The target was the probable transcription termination protein NusA from Halococcus morrhuae.

Target sequence: MRVTLSDTALRHIALFEDVTGASAVDCLVDDDRVCFLVATGEMSDAIGPDGTTVEQVEERLDKRVSLVENADTAELFVANALAPAVVHNVTISENASTVAYAEVDRADTGVAIGRDGETIETARRLAERQFDIDDIELA

The binder began as this antibody Fv: VH: EVQLVQSGAEVKKPGSSVKVSCKASGGTFSRYAIGWVRQAPGQGLEWMGGIIPILGRADYAQKFQGRVTITADESTTTAYMELSGLTSDDTAVYYCARDYYGSGMDYWGQGTTVTVSS VL: EIVLTQSPDFQSVTPKEKVTITCRASQRIGSYLHWYQQKPDQPPKLLIKYASQSISGVPSRFSGSGSGTDFTLTINGLEAEDAGTYYCHQSYSLPWTFGPGTKVDIK

Folding the sequences together gives this model.
Amino acid sequence: MRVTLSDTALRHIALFEDVTGASAVDCLVDDDRVCFLVATGEMSDAIGPDGTTVEQVEERLDKRVSLVENADTAELFVANALAPAVVHNVTISENASTVAYAEVDRADTGVAIGRDGETIETARRLAERQFDIDDIELA
Amino acid sequence: EVQLVQSGAEVKKPGSSVKVSCKASGGTFSRYAIGWVRQAPGQGLEWMGGIIPILGRADYAQKFQGRVTITADESTTTAYMELSGLTSDDTAVYYCARDYYGSGMDYWGQGTTVTVSS
Amino acid sequence: EIVLTQSPDFQSVTPKEKVTITCRASQRIGSYLHWYQQKPDQPPKLLIKYASQSISGVPSRFSGSGSGTDFTLTINGLEAEDAGTYYCHQSYSLPWTFGPGTKVDIK
């Protein structure tokens, strides 16, 4: 396994998989929310009809839940992590550090950042864990 | 069929140690935690600690920190719980139980009675 | 450490009647609450996981409900073989803890 999961993350993944039938490959746990990195192609199972399945996960965890779809490439991964913001392009720069430059539709910059920066910060944490990307910059 | 078989009953003197084994068969050993739960006569269940064999990491209830050591041997699919500094308050039945990341302990050993008397 | 309490401590119940056992947690634990049955001289047996999720091979008369801090185990139509002690168990945070138990006898 490429990433290290805490005991809490492993327990939340087990619950998530029981409730949704989808697989999670990573889990970020904060005081008030949890983010699952969902196996490619399994987002609709995780969300369920009108979001009812993910709402069940939220109820059982007693925390807000967000979902990010996994991807095989760093570029698609970063775009997925910033959803639903429209991402036109992602360029990976490898100099002193590895930085993903995401070209986000101008109308969607706020969406890509998210409430209190939660979306962009979650994206940064997942990208670092999964692809060793040091930062994500919005262009 | 998953089965957990524990070592036999023990009679111990105060101040000594006891080591209880728990042999797992009929299922995957390395991916499941082995937890240890004890029950004093006429009393309820008390979680002592557990280990996930593939990770080799043990966690302990604070009450037992420093007195209990939980280990696992993947080659023999056996977990061990050693409790030191025994007193009469440690007289109990000791169970091992299988757990998958806190989803509930679905299989239990038969229990090992440990009696501590002078 | 999360403390679980159970109510009642003891029930004597006529066969085929409904049994209700409650468990309360000292803090919110989501649905990380499990129920076990223990018959005399036997290890505990898992009945319900994650507050309300059924276990294969457990009779459908056993059901669980609740989340957060208040949880209930219901036996809808008690059978003679259901006599024993029932425990709740939280796996929300270490150290894991059990409730003190509820003893159910048959009248």
């Amino acid at each position: 396994m490429r990433v290290t999961l805490s005991d809490t993350a492993l327990r939340h993944i087990a619950l998530f998989e029981d409730v949704t039938g989808a697989s999670a490959v990573d889990c970020l746990v904060d005081d008030d929310r949890v983010c699952f990195l969902v196996a490619t192609g399994e987002m609709s199972d995780a969300i369920g009809p009108d979001g009812t399945t993910v709402e069940q996960v939220e109820e059982r965890l007693d925390k807000r839940v967000s979902l990010v779809e996994n991807a095989d490439t760093a570029e698609l991964f970063v775009a997925n992590a910033l959803a639903p913001a429209v991402v036109h392009n992602v360029t990976i720069s490898e100099n002193a550090s590895t930085v993903a430059y995401a070209e986000v539709d101008r109308a969607d910059t706020g969406v890509a950042i998210g409430r209190d920066g939660e979306t962009i910060e979650t994206a940064r944490r997942l990208a670092e864990r999964q692809f060793d990307i040091d930062d994500i910059e919005l262009a | 069929e998953v089965q957990l078989v524990q070592s036999g009953a023990e009679v111990k003197k105060p101040g000594s140690s006891v080591k209880v084994s728990c042999k797992a068969s009929g299922g995957t050993f390395s991916r499941y935690a082995i937890g240890w739960v004890r029950q004093a006569p006429g009393q309820g269940l008390e979680w002592m600690g557990g280990i996930i064999p593939i990770l080799g990491r043990a966690d302990y209830a604070q009450k037992f920190q420093g007195r209990v050591t939980i280990t696992a041997d993947e080659s023999t699919t056996t977990a061990y719980m050693e409790l030191s500094g025994l007193t009469s308050d440690d007289t109990a039945v000791y169970y091992c139980a299988r757990d998958y990341y806190g989803s509930g302990m679905d299989y239990w050993g038969q229990g090992t009675t440990v009696t501590v008397s002078s | 450490e999360i403390v679980l309490t159970q109510s009642p401590d003891f029930q004597s119940v006529t066969p085929k009647e409904k049994v209700t056992i409650t468990c309360r947690a000292s803090q919110r634990i989501g649905s990380y609450l499990h129920w076990y049955q223990q018959k005399p001289d036997q290890p505990p047996k898992l009945l319900i996981k994650y507050a309300s999720q059924s276990i294969s091979g457990v009779p459908s008369r056993f059901s669980g409900s609740g989340s957060g801090t208040d949880f209930t185990l219901t036996i809808n139509g008690l059978e003679a073989e259901d006599a024993g002690t029932y425990y709740c168990h939280q796996s929300y945070s270490l150290p894991w803890t059990f409730g003190p138990g509820t003893k159910v006898d048959i009248k």

The site was a largely helical surface formed by residues near the N-terminus and a second stretch around Arg60. Binder residues carry H: or L: for the heavy or light chain and are numbered sequentially along each; target residues have no prefix. None of these antibodies was made or assayed, and all structures and outcomes were computed.

## Trial 1

Each trial modified the parent, the best design so far. L:R28N removed a positive charge from CDR-L1 of the starting antibody, which had no reliable pose from which to read contacts. Predicted affinity stayed equally poor, the pose remained uncertain, and the mutation was dropped.

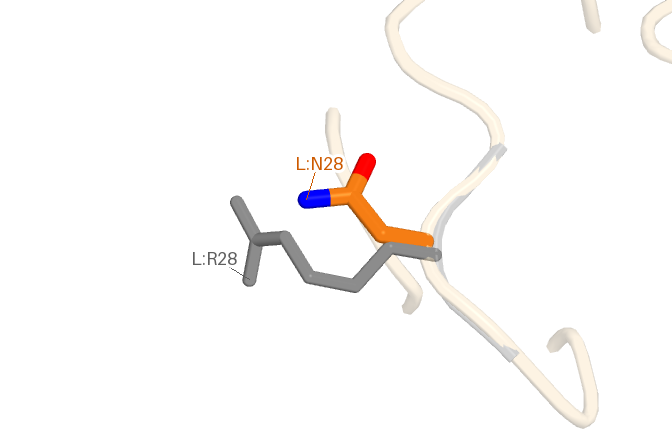
L:R28N, with the old binder overlaid on the new pose, the old side chain gray and the new orange; target residues, blue elsewhere, are too distant to appear. The close-ups each come from a single predicted structure, whose polar contacts are dashed; some don't hold up in repeat predictions, and the text doesn't count them.

## Trial 2

H:M105F put an aromatic ring in CDR-H3, and L:S93E an acid in CDR-L3. Predicted affinity was no higher, no dependable pose emerged, and neither was kept.

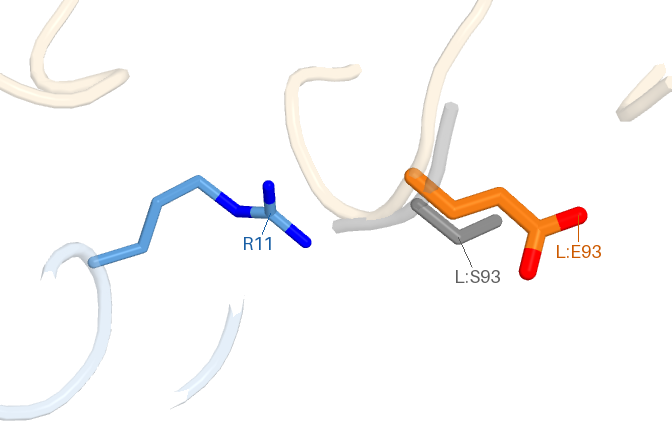
L:S93E with target Arg11.

## Trial 3

H:M105F was next paired with a shorter acid, L:S93D. Predicted affinity was again unchanged and the placement unresolved, so the parent stood.

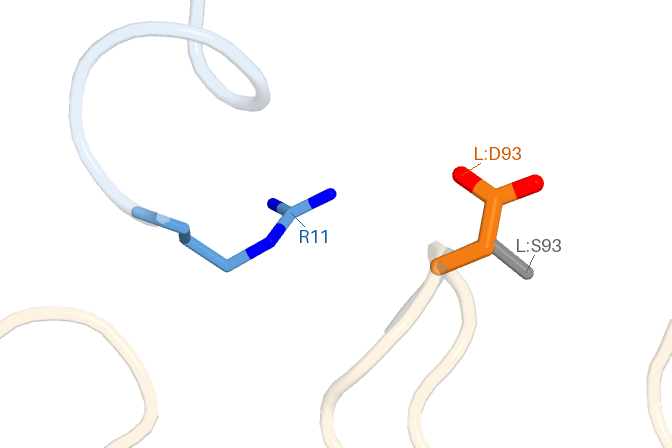
L:S93D with target Arg11.

## Trial 4

H:M105F came with L:L94H, which replaced a CDR-L3 leucine with a polar ring. Predicted affinity was just as poor and contacts remained unassignable, but this variant became the parent.

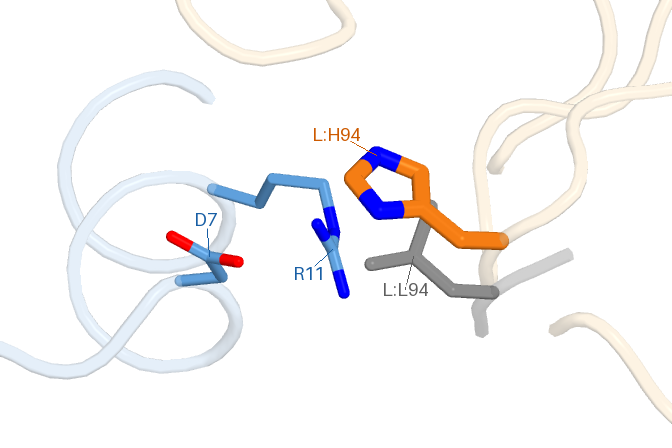
L:L94H with target Asp7 and Arg11.

## Trial 5

L:S52D added an acid to CDR-L2, while L:H94L restored the leucine. The pair left predicted affinity where it was, gave no trustworthy pose, and was set aside.

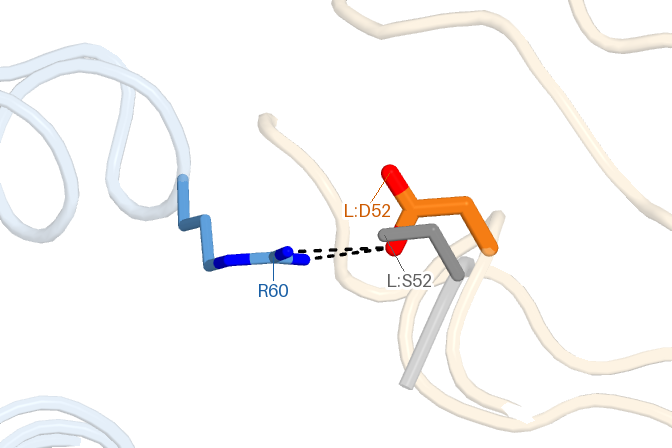
L:S52D with target Arg60.

## Trial 6

H:Y100F removed a hydroxyl from CDR-H3, again alongside L:H94L. Predicted affinity did not move, the docking stayed uncertain, and the parent was retained.

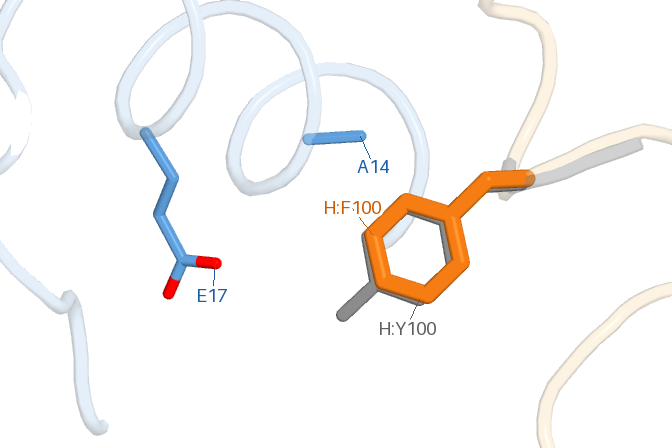
H:Y100F with target Ala14 and Glu17.

## Trial 7

L:Y50W enlarged a CDR-L2 aromatic, also with L:H94L. With predicted affinity equally low and still no credible interface, neither mutation went forward.

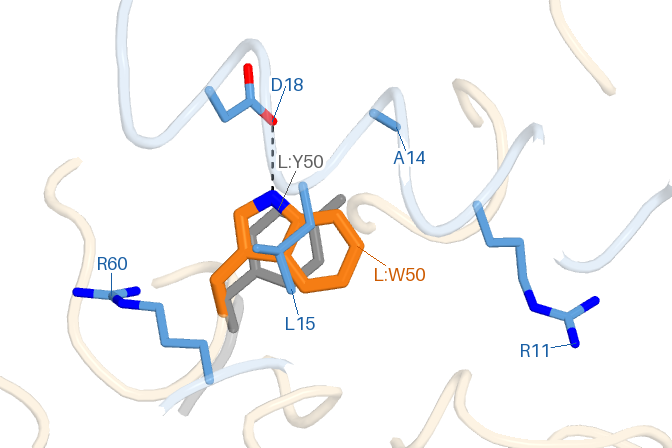
L:Y50W with target Arg11, Ala14, Leu15, Asp18 and Arg60.

## Trial 8

L:S52D and L:S93D replaced serines whose contacts were unknown, this time leaving L:His94 in place. Predicted affinity was far higher, and the variant became the parent.

In the now well-defined pose, L:Asp52 formed a salt bridge with Arg60, while L:Asp93 only grazed Arg11. The acids plausibly complemented the arginines on the two stretches of the site. Neither had helped separately with leucine at L:94, so the gain seemed to need a combination, possibly including the histidine.

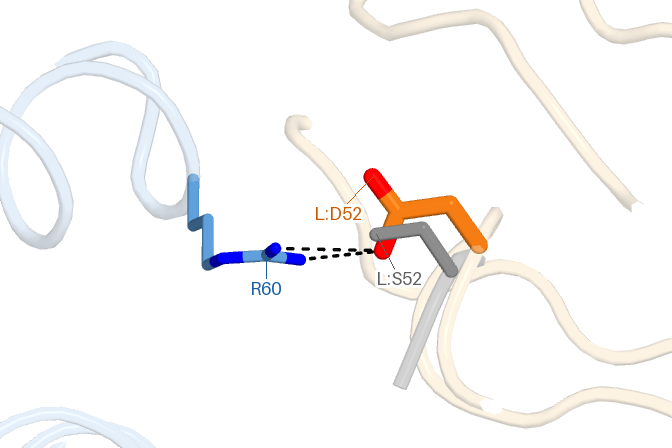
L:S52D with target Arg60.

## Trial 9

H:G50Y, L:Q53K and L:W96Y came together. In the parent, H:Gly50 in CDR-H2 had no lasting target contact, L:Gln53 in CDR-L2 hydrogen-bonded to Asp18, and L:Trp96 in CDR-L3 brushed Arg11. The result was a much higher predicted affinity, and all three were kept.

H:Tyr50 hydrogen-bonded to Asp7, and L:Tyr96 lay against Arg11. L:Lys53 rested on Asp18 and formed a salt bridge with it, though close to the like charge of Arg60. Nearby, H:Arg57 gained a hydrogen bond to the Leu5 backbone, L:Asp93 paired with Arg11, and L:His94 settled against Asp7, while H:Tyr101 lost its packing with Arg11 and Ala14. A closer polar fit around Asp7 and Arg11 probably contributed, but no mutation could be credited alone.

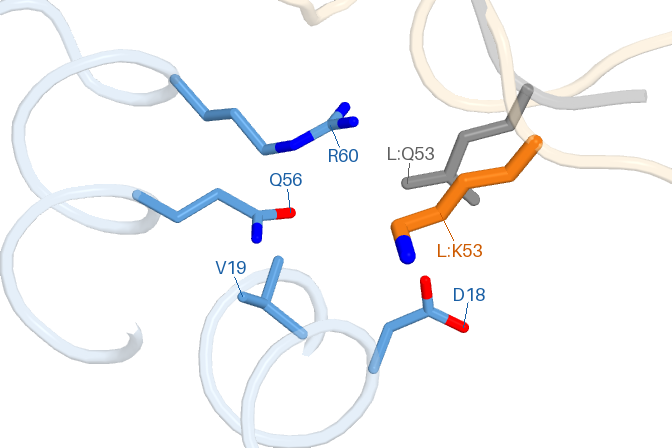
L:Q53K with target Asp18, Val19, Gln56 and Arg60.

## Trial 10

H:A33N in CDR-H1 and L:H89Q in CDR-L3 changed residues without persistent target contacts. L:H94T replaced the histidine that lay against Asp7 and hydrogen-bonded to Arg11. Predicted affinity was about the same, and the parent stayed.

H:Asn33 and L:Gln89 found no stable partner, L:Thr94 just reached Arg11, and L:Lys53 gained packing against Arg60. The histidine's particular contacts appeared dispensable, or their loss was offset.

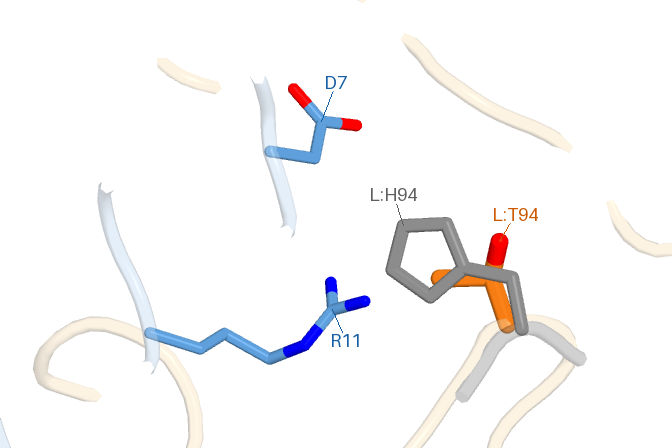
L:H94T with target Asp7 and Arg11.

## Trial 11

L:D93E lengthened the acid paired with Arg11, and L:H94L removed the histidine touching Asp7 and Arg11. Predicted affinity came out lower, so both were discarded.

L:Glu93 made only glancing contact with Arg11. L:Leu94 still met Asp7, but its side chain could not hydrogen-bond to Arg11. Losing these polar interactions together probably cost more than new packing between L:Lys53 and Arg60 returned.

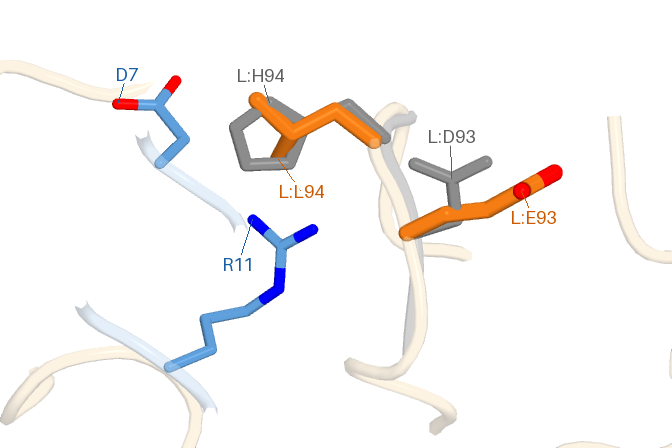
L:H94L and L:D93E with target Asp7 and Arg11.

## Trial 12

H:Y50R replaced the tyrosine bonded to Asp7, L:K53Q the lysine paired with Asp18, and L:H94L the histidine contacting Asp7 and Arg11. Predicted affinity was far lower, and the parent was retained.

The variant could no longer be placed reliably, so no contacts explained the loss. Arginine might have seemed a natural partner for Asp7, but it may have fitted poorly in the tyrosine's space. Its effect could not be separated from the light-chain reversions.

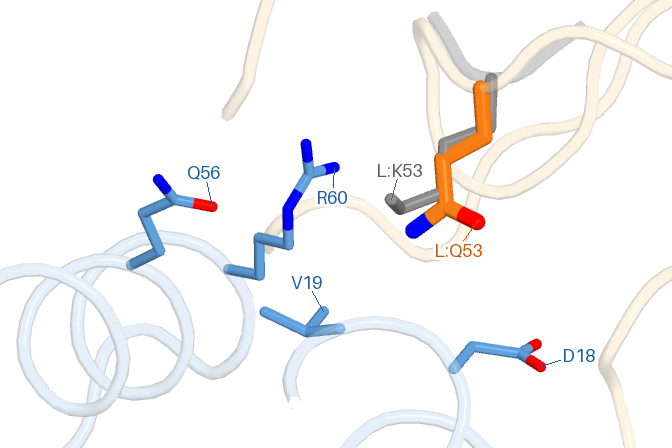
L:K53Q with target Asp18, Val19, Gln56 and Arg60.

## Trial 13

H:A33T changed an alanine with no regular target partner, and H:D59R reversed a CDR-H2 charge that sat near the likewise negative Asp7. Predicted affinity was slightly higher, and both entered the parent.

H:Arg59 packed against Asp7 and formed a salt bridge with it, whereas H:Thr33 remained unengaged. Turning repulsion into attraction was the likelier source of the small gain, although it was not tested alone.

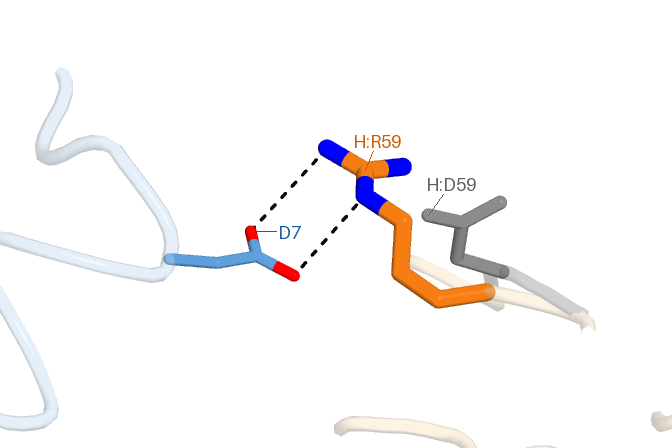
H:D59R with target Asp7.

## Trial 14

H:A58T in CDR-H2 and H:D99E in CDR-H3 altered residues lacking stable target contacts. L:K53Q removed the lysine that paired with Asp18 and now also leaned on Arg60. There was little change in predicted affinity, and none was adopted.

Neither new heavy-chain residue engaged the target, and L:Gln53 hydrogen-bonded to Asp18. H:Leu55 picked up packing with Met1, while L:Asp93 lost its bridge to Arg11. Glutamine may have broken even by giving up attraction to Asp18 along with repulsion from Arg60.

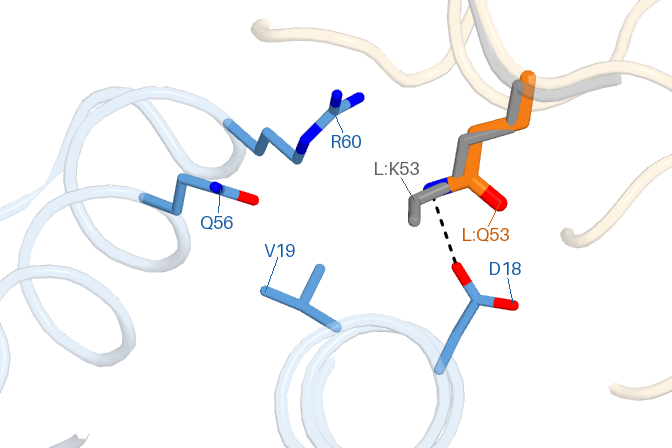
L:K53Q with target Asp18, Val19, Gln56 and Arg60.

## Trial 15

H:T33N and L:H89Q changed unengaged positions, while L:H94T again removed the histidine contacting Asp7 and Arg11. Predicted affinity held roughly level, leaving the parent in place.

Of the new residues, only L:Thr94 reached the target, skimming Arg11. As in trial 10, a small polar residue seemed acceptable there.

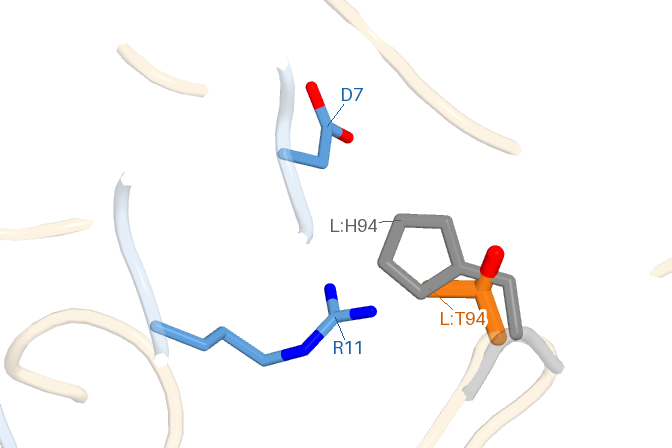
L:H94T with target Asp7 and Arg11.

## Trial 16

L:K53Q and L:D93E altered the residues salt-bridged to Asp18 and Arg11, respectively. Predicted affinity was essentially unchanged, and the parent was kept.

L:Gln53 hydrogen-bonded to Asp18, and L:Glu93 scarcely met Arg11. Tolerance of glutamate here suggested that the loss in trial 11 involved L:Leu94, alone or together with the longer acid.

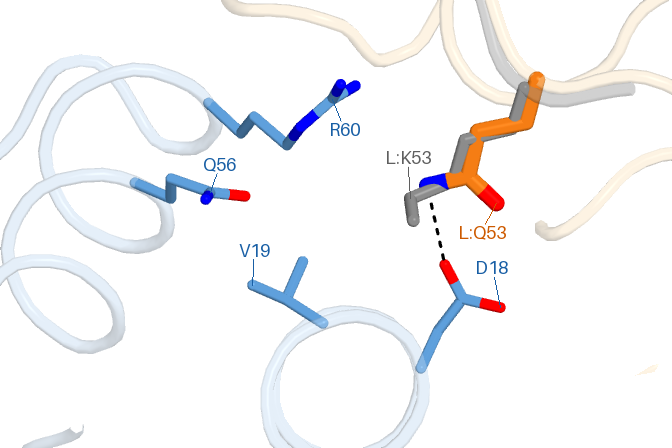
L:K53Q with target Asp18, Val19, Gln56 and Arg60.

## The resulting interface

The best design came from trial 13, with a predicted affinity far higher than the start and a confidently modelled interface. It carried H:A33T, H:G50Y, H:D59R, H:M105F, L:S52D, L:Q53K, L:S93D, L:L94H and L:W96Y.

Final sequence: VH: EVQLVQSGAEVKKPGSSVKVSCKASGGTFSRYTIGWVRQAPGQGLEWMGYIIPILGRARYAQKFQGRVTITADESTTTAYMELSGLTSDDTAVYYCARDYYGSGFDYWGQGTTVTVSS VL: EIVLTQSPDFQSVTPKEKVTITCRASQRIGSYLHWYQQKPDQPPKLLIKYADKSISGVPSRFSGSGSGTDFTLTINGLEAEDAGTYYCHQSYDHPYTFGPGTKVDIK

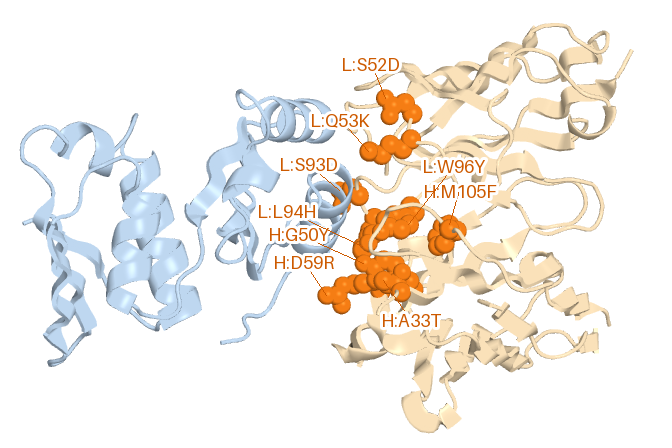
The final complex, with the target pale blue, the binder pale orange, and side chains that differ from the start as orange spheres.

The predictions favored matching each charged patch locally. Asp7 was met by a hydrogen-bonding aromatic, H:Tyr50, and the positive charges of H:Arg57 and H:Arg59. Arg11 was held by L:Asp93, L:His94, L:Tyr96 and the backbones of L:Ser91 and L:Tyr92. Arg60 took an acid at L:52, Asp18 paired with L:Lys49 and L:Lys53, and Asp62 with the original L:Arg28.

Tyrosines present from the start supplied much of the packing: L:Tyr32 against Arg11, His12, Leu15 and Leu61, L:Tyr50 against Leu15 and Asp18, H:Tyr100 against Ala14, and H:Tyr101 against Leu10.

Overall, the models preferred acids at both L:52 and L:93, a polar residue at L:94, tyrosines at H:50 and L:96 and, slightly, arginine over aspartate at H:59, though each was tried only alongside other mutations. They tolerated glutamine at L:53, glutamate at L:93 and threonine at L:94. They disfavored combinations that put leucine at L:94 while weakening other polar contacts, above all the one that also replaced H:Tyr50 with arginine.